Q: The target is a bacterial mannose-6-phosphate isomerase.

Target sequence: MSPNNHKSDNLTSTTPQSDAIRNPPYGKVKNLDQGERYCINKIEINPGEHMSTQMHYHRSEHWIVVSGTARVICDGQETLVMANQSTYVPMNTAHRVENPGVIPLVMIEVQNGEYLGDDDIVRYDD

Starting minibinder: GNDVPRFNELLAIAHQRASDLQAAAAEVARTAPGDEIAARQQRLQDEVEEKIARLFKDNRGIMNA

A model of the two together, with the target as the first chain:
Amino acid sequence: MSPNNHKSDNLTSTTPQSDAIRNPPYGKVKNLDQGERYCINKIEINPGEHMSTQMHYHRSEHWIVVSGTARVICDGQETLVMANQSTYVPMNTAHRVENPGVIPLVMIEVQNGEYLGDDDIVRYDD
Amino acid sequence: GNDVPRFNELLAIAHQRASDLQAAAAEVARTAPGDEIAARQQRLQDEVEEKIARLFKDNRGIMNA
């Protein structure tokens, strides 16, 4: 019937999980997709910044470096990861990502597991 | 069932796309006018990010298994 007036109202209830953006001190995290047993995020880490060390009981993570260089500390082991490499973080494993470079570090994070809630994350001070 | 090999195949494709971006970005840095390099590299990066995200989205049956 009326073509003009209500077409754009579809914007009123966009799901906050898709396109949700968080702005932690080290950069930015954007949720790209969310399922029951997986989650896809884009993570940006500013030059010289790092995430806090974390562990989670019920999910694993894979990081695909798109731009920049990641210094990954996982289970006490330090590795530099670039775009031609990926990193796997098992469940129950303390890990941290740092950006030692001078350009933004951009990664795609793929989480996979039985439970993806934020209350599964154990954060350490560092 | 046997979703681990298919998931690993998706990861390998995603890794290859990120690697291809690095090569393309390096080419832009070598060949584009200096004031266009950042914009062109950002466009390439955006395209690769979308392709990687869509790769997993299009295969969400594997992801939720």

A: All structures and outcomes here come from computational prediction, with nothing measured in an experiment.

Q: What happens with F56S and K57R in the binder?

A: F56 rests on target I40, I64 and V110, and K57 on target D33. The candidate ranks far lower and cannot be placed reliably. Removing a ring from a hydrophobic patch is the likely cause, though the two substitutions are not separated.

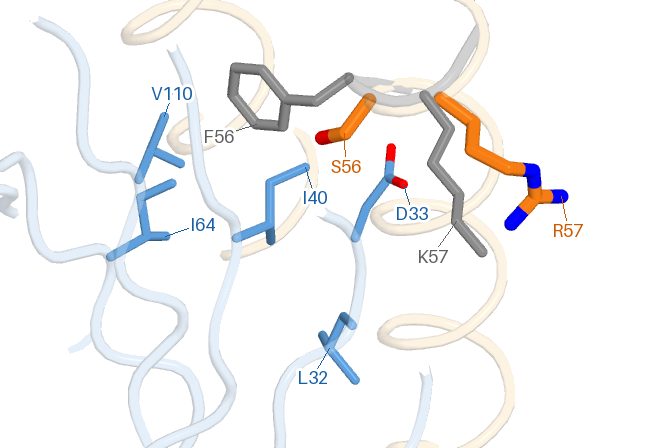
F56S and K57R overlaid on the parent's pose near target I40, I64, V110 and D33, with old side chains gray, new ones orange and target residues blue. Throughout, dashed lines are the polar contacts of just the one model drawn; the text follows the consensus of the predictions, so the two can differ.

Q: What about N2L?

A: N2, in a binder loop, has no consistent partner. The predicted effect is strongly positive, and this becomes the parent. L2 only grazes target N112, but elsewhere binder L11, E49 and M63 gain target I64, V106 and V110 respectively, while some other contacts go. The benefit may come from that resettling.

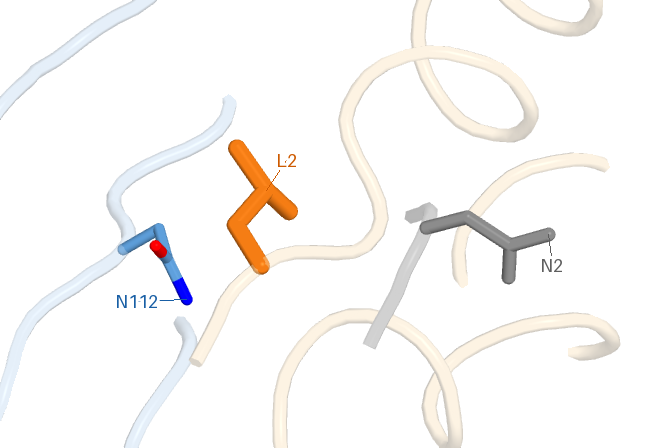
N2L beside target N112, with the earlier binder overlaid on the new pose.

Q: And Q45E?

A: Q45, on helix 2, brushes target V66, S67 and V106. The modelled interaction gets much weaker. E45 gains a hydrogen bond to target S67, so the contacts don't explain the drop. Repulsion from binder E49, one turn away, is a possibility.

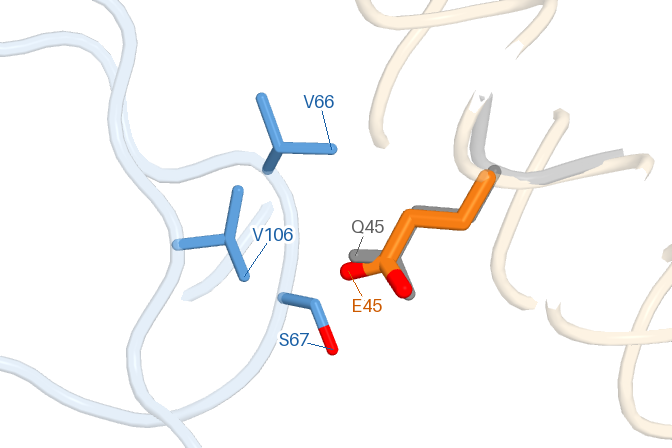
Q45E near target V66, S67 and V106.

Q: How do H15L and K57R fare together?

A: H15, on helix 1, lies against target N84, Q85 and S86 and hydrogen-bonds to S86, while K57 meets target D33. The calculation strongly disfavors the pair. Both new residues keep those neighbors, but leucine cannot make the hydrogen bond, which may matter on this polar stretch. K57R could also contribute.

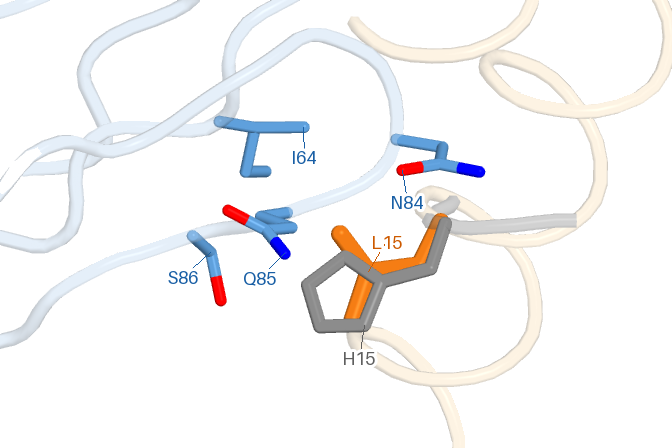
H15L with target I64, N84, Q85 and S86.

Q: What does E49Y do?

A: E49, on helix 2, forms a salt bridge with target K42 and touches target V66 and V106. This candidate ranks far lower, and its position on the target is uncertain. Tyrosine gives up the charge, and its bulky ring may fit too poorly to compensate.

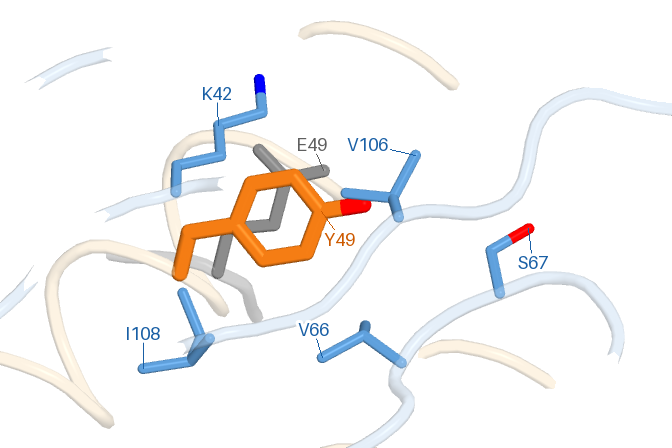
E49Y among target K42, V66, V106 and I108.

Q: And F56L?

A: In the parent, F56 reaches from helix 2 to target I64 and V110. The predicted effect is strongly negative, with no dependable binding arrangement. Since leucine is hydrophobic too, the patch probably needs phenylalanine's size or flat shape.

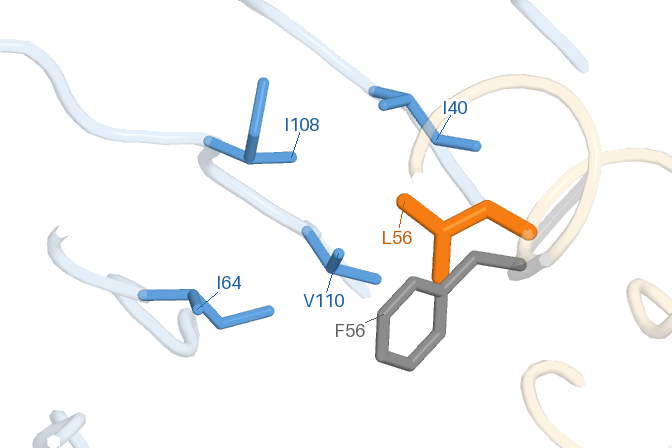
F56L overlaid on the parent's pose near target I40, I64, I108 and V110.

Q: What comes of L11H?

A: L11, on helix 1, sits against target I64. The substitution makes the modelled interaction much weaker. H11 instead touches and hydrogen-bonds to target H62, and binder M63 loses target V110. A polar bond seems a poor trade for hydrophobic packing here.

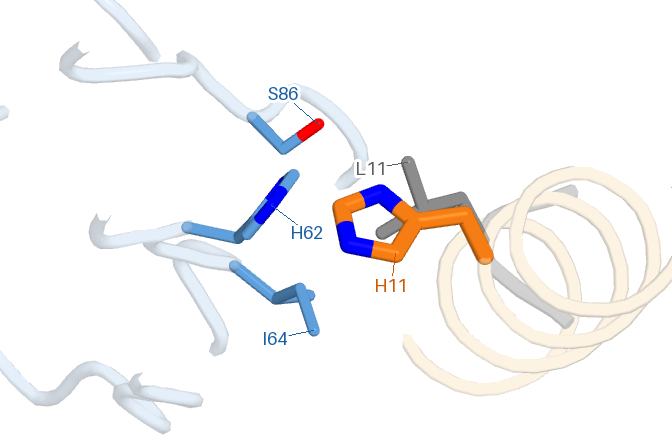
L11H with target H62, I64 and S86.

Q: How about S19N with R60Y?

A: S19, on helix 1, skims target N84, and R60, on helix 2, leans on target Y38. The candidate ranks far below the parent. N19 hydrogen-bonds to N84, and Y60 keeps Y38 and bonds to target N112. However, binder M63 loses its hold on target Y38, V110 and N112. The tyrosine may displace it, though neither substitution is isolated.

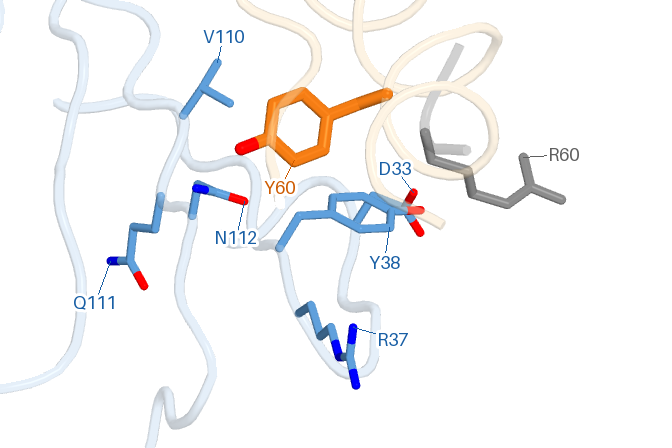
R60Y near target Y38, V110 and N112.

Q: What does L2S give?

A: L2 lightly touches target N112. Serine is strongly disfavored by the calculation. It has no lasting contact, and the packing that binder L11, E49 and M63 gained with N2L disappears. This suggests the leucine influences how the whole binder sits.

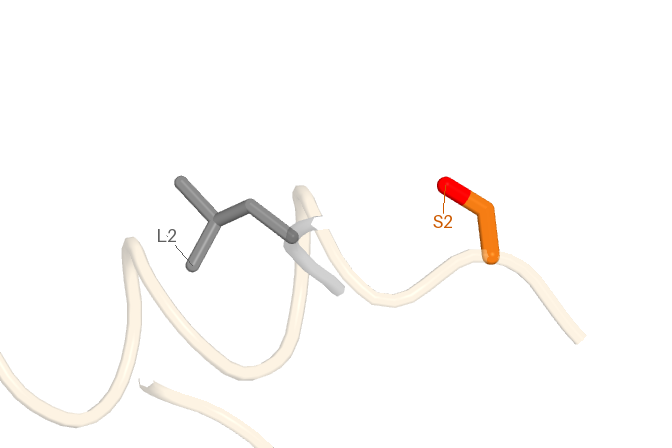
L2S, with the earlier binder overlaid on the new pose and no target residue near enough to draw.

Q: And L2A with H15N?

A: L2 grazes target N112, and H15 contacts target N84, Q85 and S86. The predicted effect is negative. A2 finds no regular partner, while N15 keeps the hydrogen bond to S86 but no longer packs against it. Either smaller side chain could be responsible.

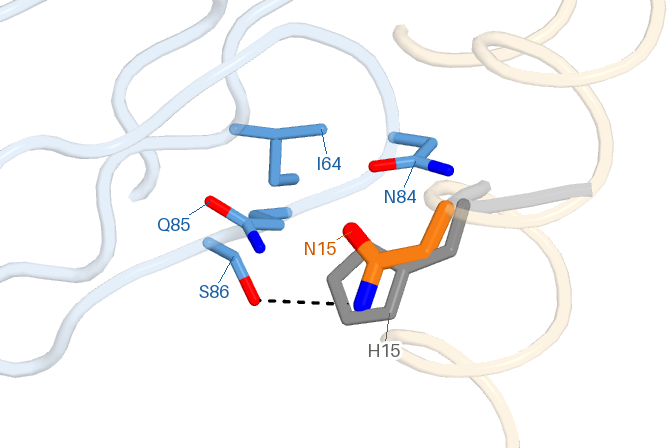
H15N with target I64, N84, Q85 and S86.

Q: What happens with M63F?

A: M63, near the end of helix 2, lies against target Y38, V110 and N112, with a backbone hydrogen bond to N112. The candidate ranks higher and becomes the parent. F63 keeps these neighbors without the bond, and binder A53 gains target L32. A rigid aromatic ring probably suits the surface beside Y38 better than flexible methionine.

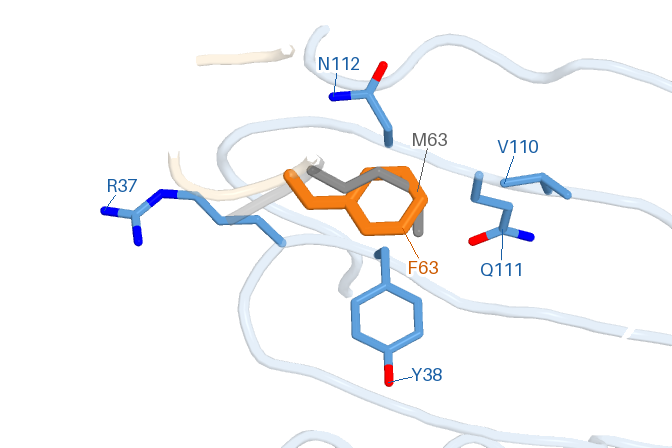
M63F among target Y38, V110 and N112.

Q: How does L11W compare?

A: L11 still rests on target I64. With tryptophan, the modelled interaction gets weaker. W11 spreads across target H62, W63, I64 and S86, hydrogen-bonding to S86, but binder A14 and F56 both lose I64. The large ring may gain its contacts by crowding out others.

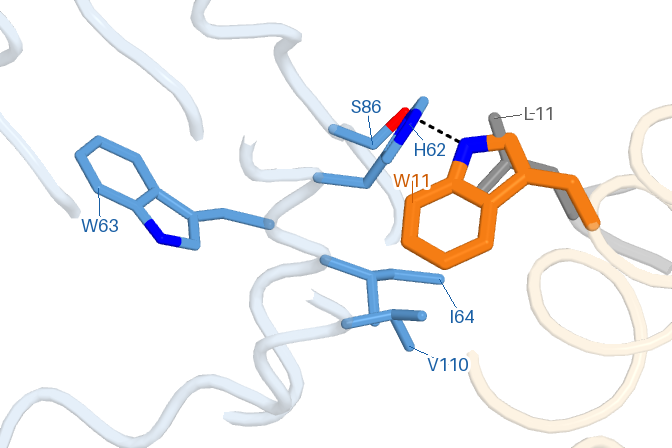
L11W with target H62, W63, I64 and S86.

Q: What about L2F with F7D?

A: L2 now sits against target N112, and F7, on helix 1, against target H62. The calculation strongly disfavors this candidate and finds no reliable placement. Swapping a packing ring for a charged group is a plausible cause, but L2F may share the blame.

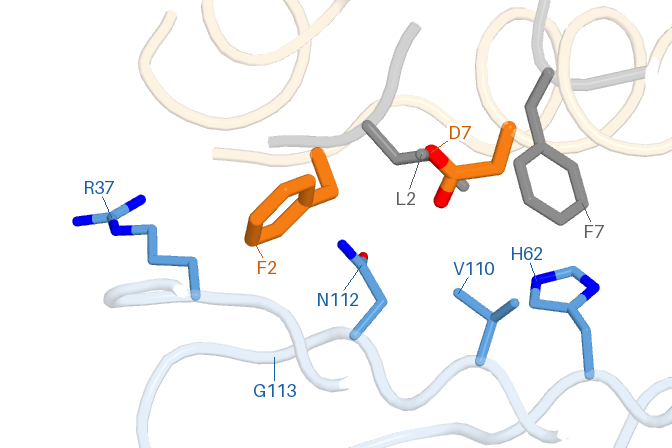
F7D and L2F near target H62, V110 and N112.

Q: And L11E?

A: This again replaces the leucine on target I64, and it ranks lower. E11 hydrogen-bonds to target S86 and leaves I64. Taken with histidine and tryptophan, it suggests the position suits a medium-sized hydrophobic side chain.

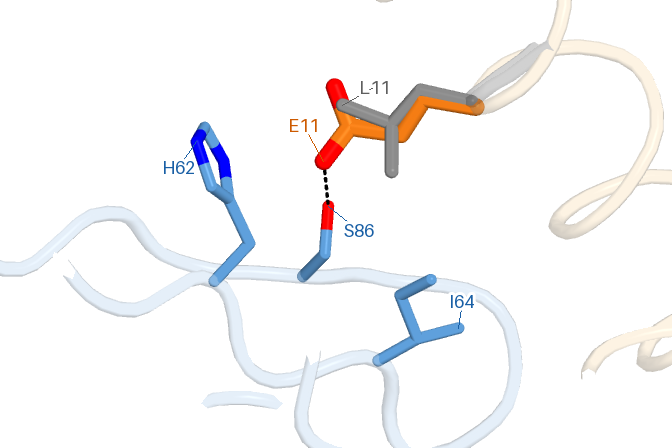
L11E with target H62, I64 and S86.

Q: What do A18L and E49I do together?

A: A18, on helix 1, touches target N84, while E49 meets target V106 and forms its salt bridge with target K42. The predicted effect is positive, and both pass into the parent. L18 reaches target V66 as well as N84, I49 contacts target K42, V66 and I108, and binder H15 gains hydrogen bonds to N84. Hydrophobic cover around V66 may outweigh the lost salt bridge, though neither substitution can be credited alone.

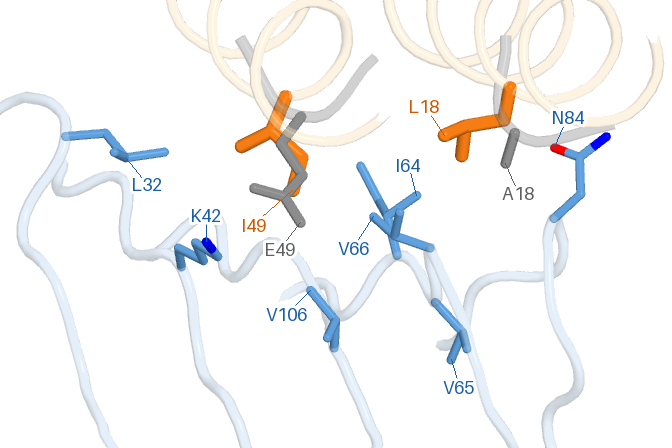
E49I and A18L near target K42, V66, N84 and V106.

Q: What does Q45E do on this parent?

A: Here Q45 rests on target V66. The ranking is essentially unchanged, so the parent stays. E45 keeps V66 and hydrogen-bonds to target S67. The earlier penalty may be absent because binder E49 is no longer there to repel it.

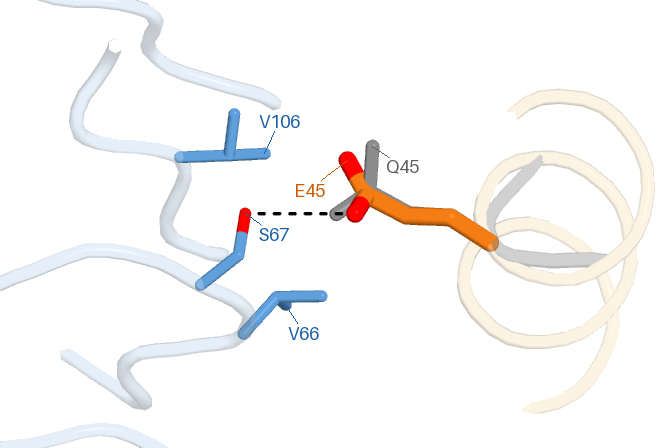
Q45E beside target V66, S67 and V106.

Q: And L2S with I49Y?

A: L2 contacts target N112, and I49 contacts target K42, V66 and I108. The modelled interaction gets much weaker. S2 only brushes N112, while Y49 keeps isoleucine's partners and adds target V106. Binder H15 and S19 lose hydrogen bonding to target N84, H15 only in part. Serine and tyrosine at these positions are each disfavored on an earlier parent, so both may contribute.

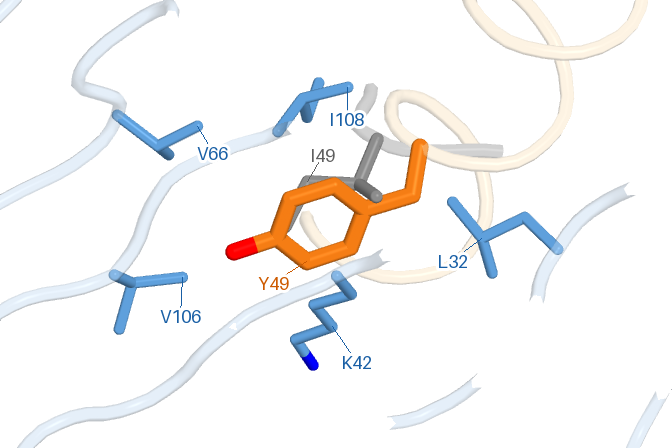
I49Y among target K42, V66, V106 and I108.

Q: Which design ranks highest overall?

A: The one carrying N2L, A18L, E49I and M63F. It ranks far above the start, and its interface is predicted with confidence.

Its sequence: GLDVPRFNELLAIAHQRLSDLQAAAAEVARTAPGDEIAARQQRLQDEVIEKIARLFKDNRGIFNA

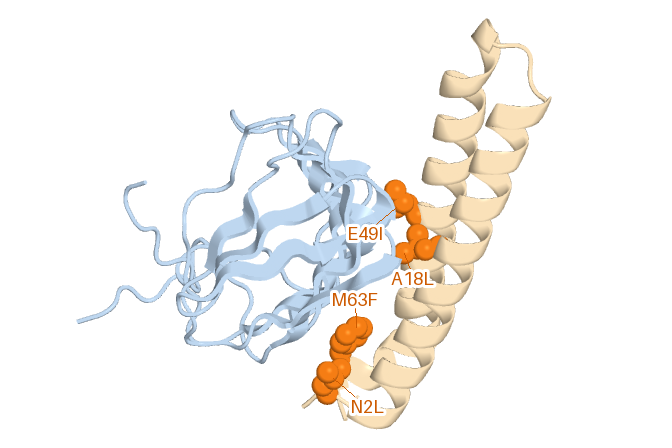
The whole final complex, with the target pale blue, the binder pale orange and the side chains that differ from the start as orange spheres.

Q: What does this target want from a binder?

A: The predictions favor well-fitted hydrophobic side chains across the target's strands: binder F56 on target I40 and V110, binder L11 on target I64, and binder F63 by target Y38 and V110. They also favor binder L18 and I49, as a pair, around target V66, and leucine at binder position 2 beside target N112. Keeping binder F7 on target H62, binder R60 on target Y38 and the hydrogen-bonding binder H15 on target N84 to S86 looks sensible, though that evidence comes from combined substitutions.

In the binder, the calculation disfavors smaller residues at 56, small polar ones at 2, polar or oversized ones at 11, tyrosine at 49, and glutamate at 45 while E49 is present. An added hydrogen bond does not improve the predicted interaction in these candidates when it costs existing hydrophobic packing.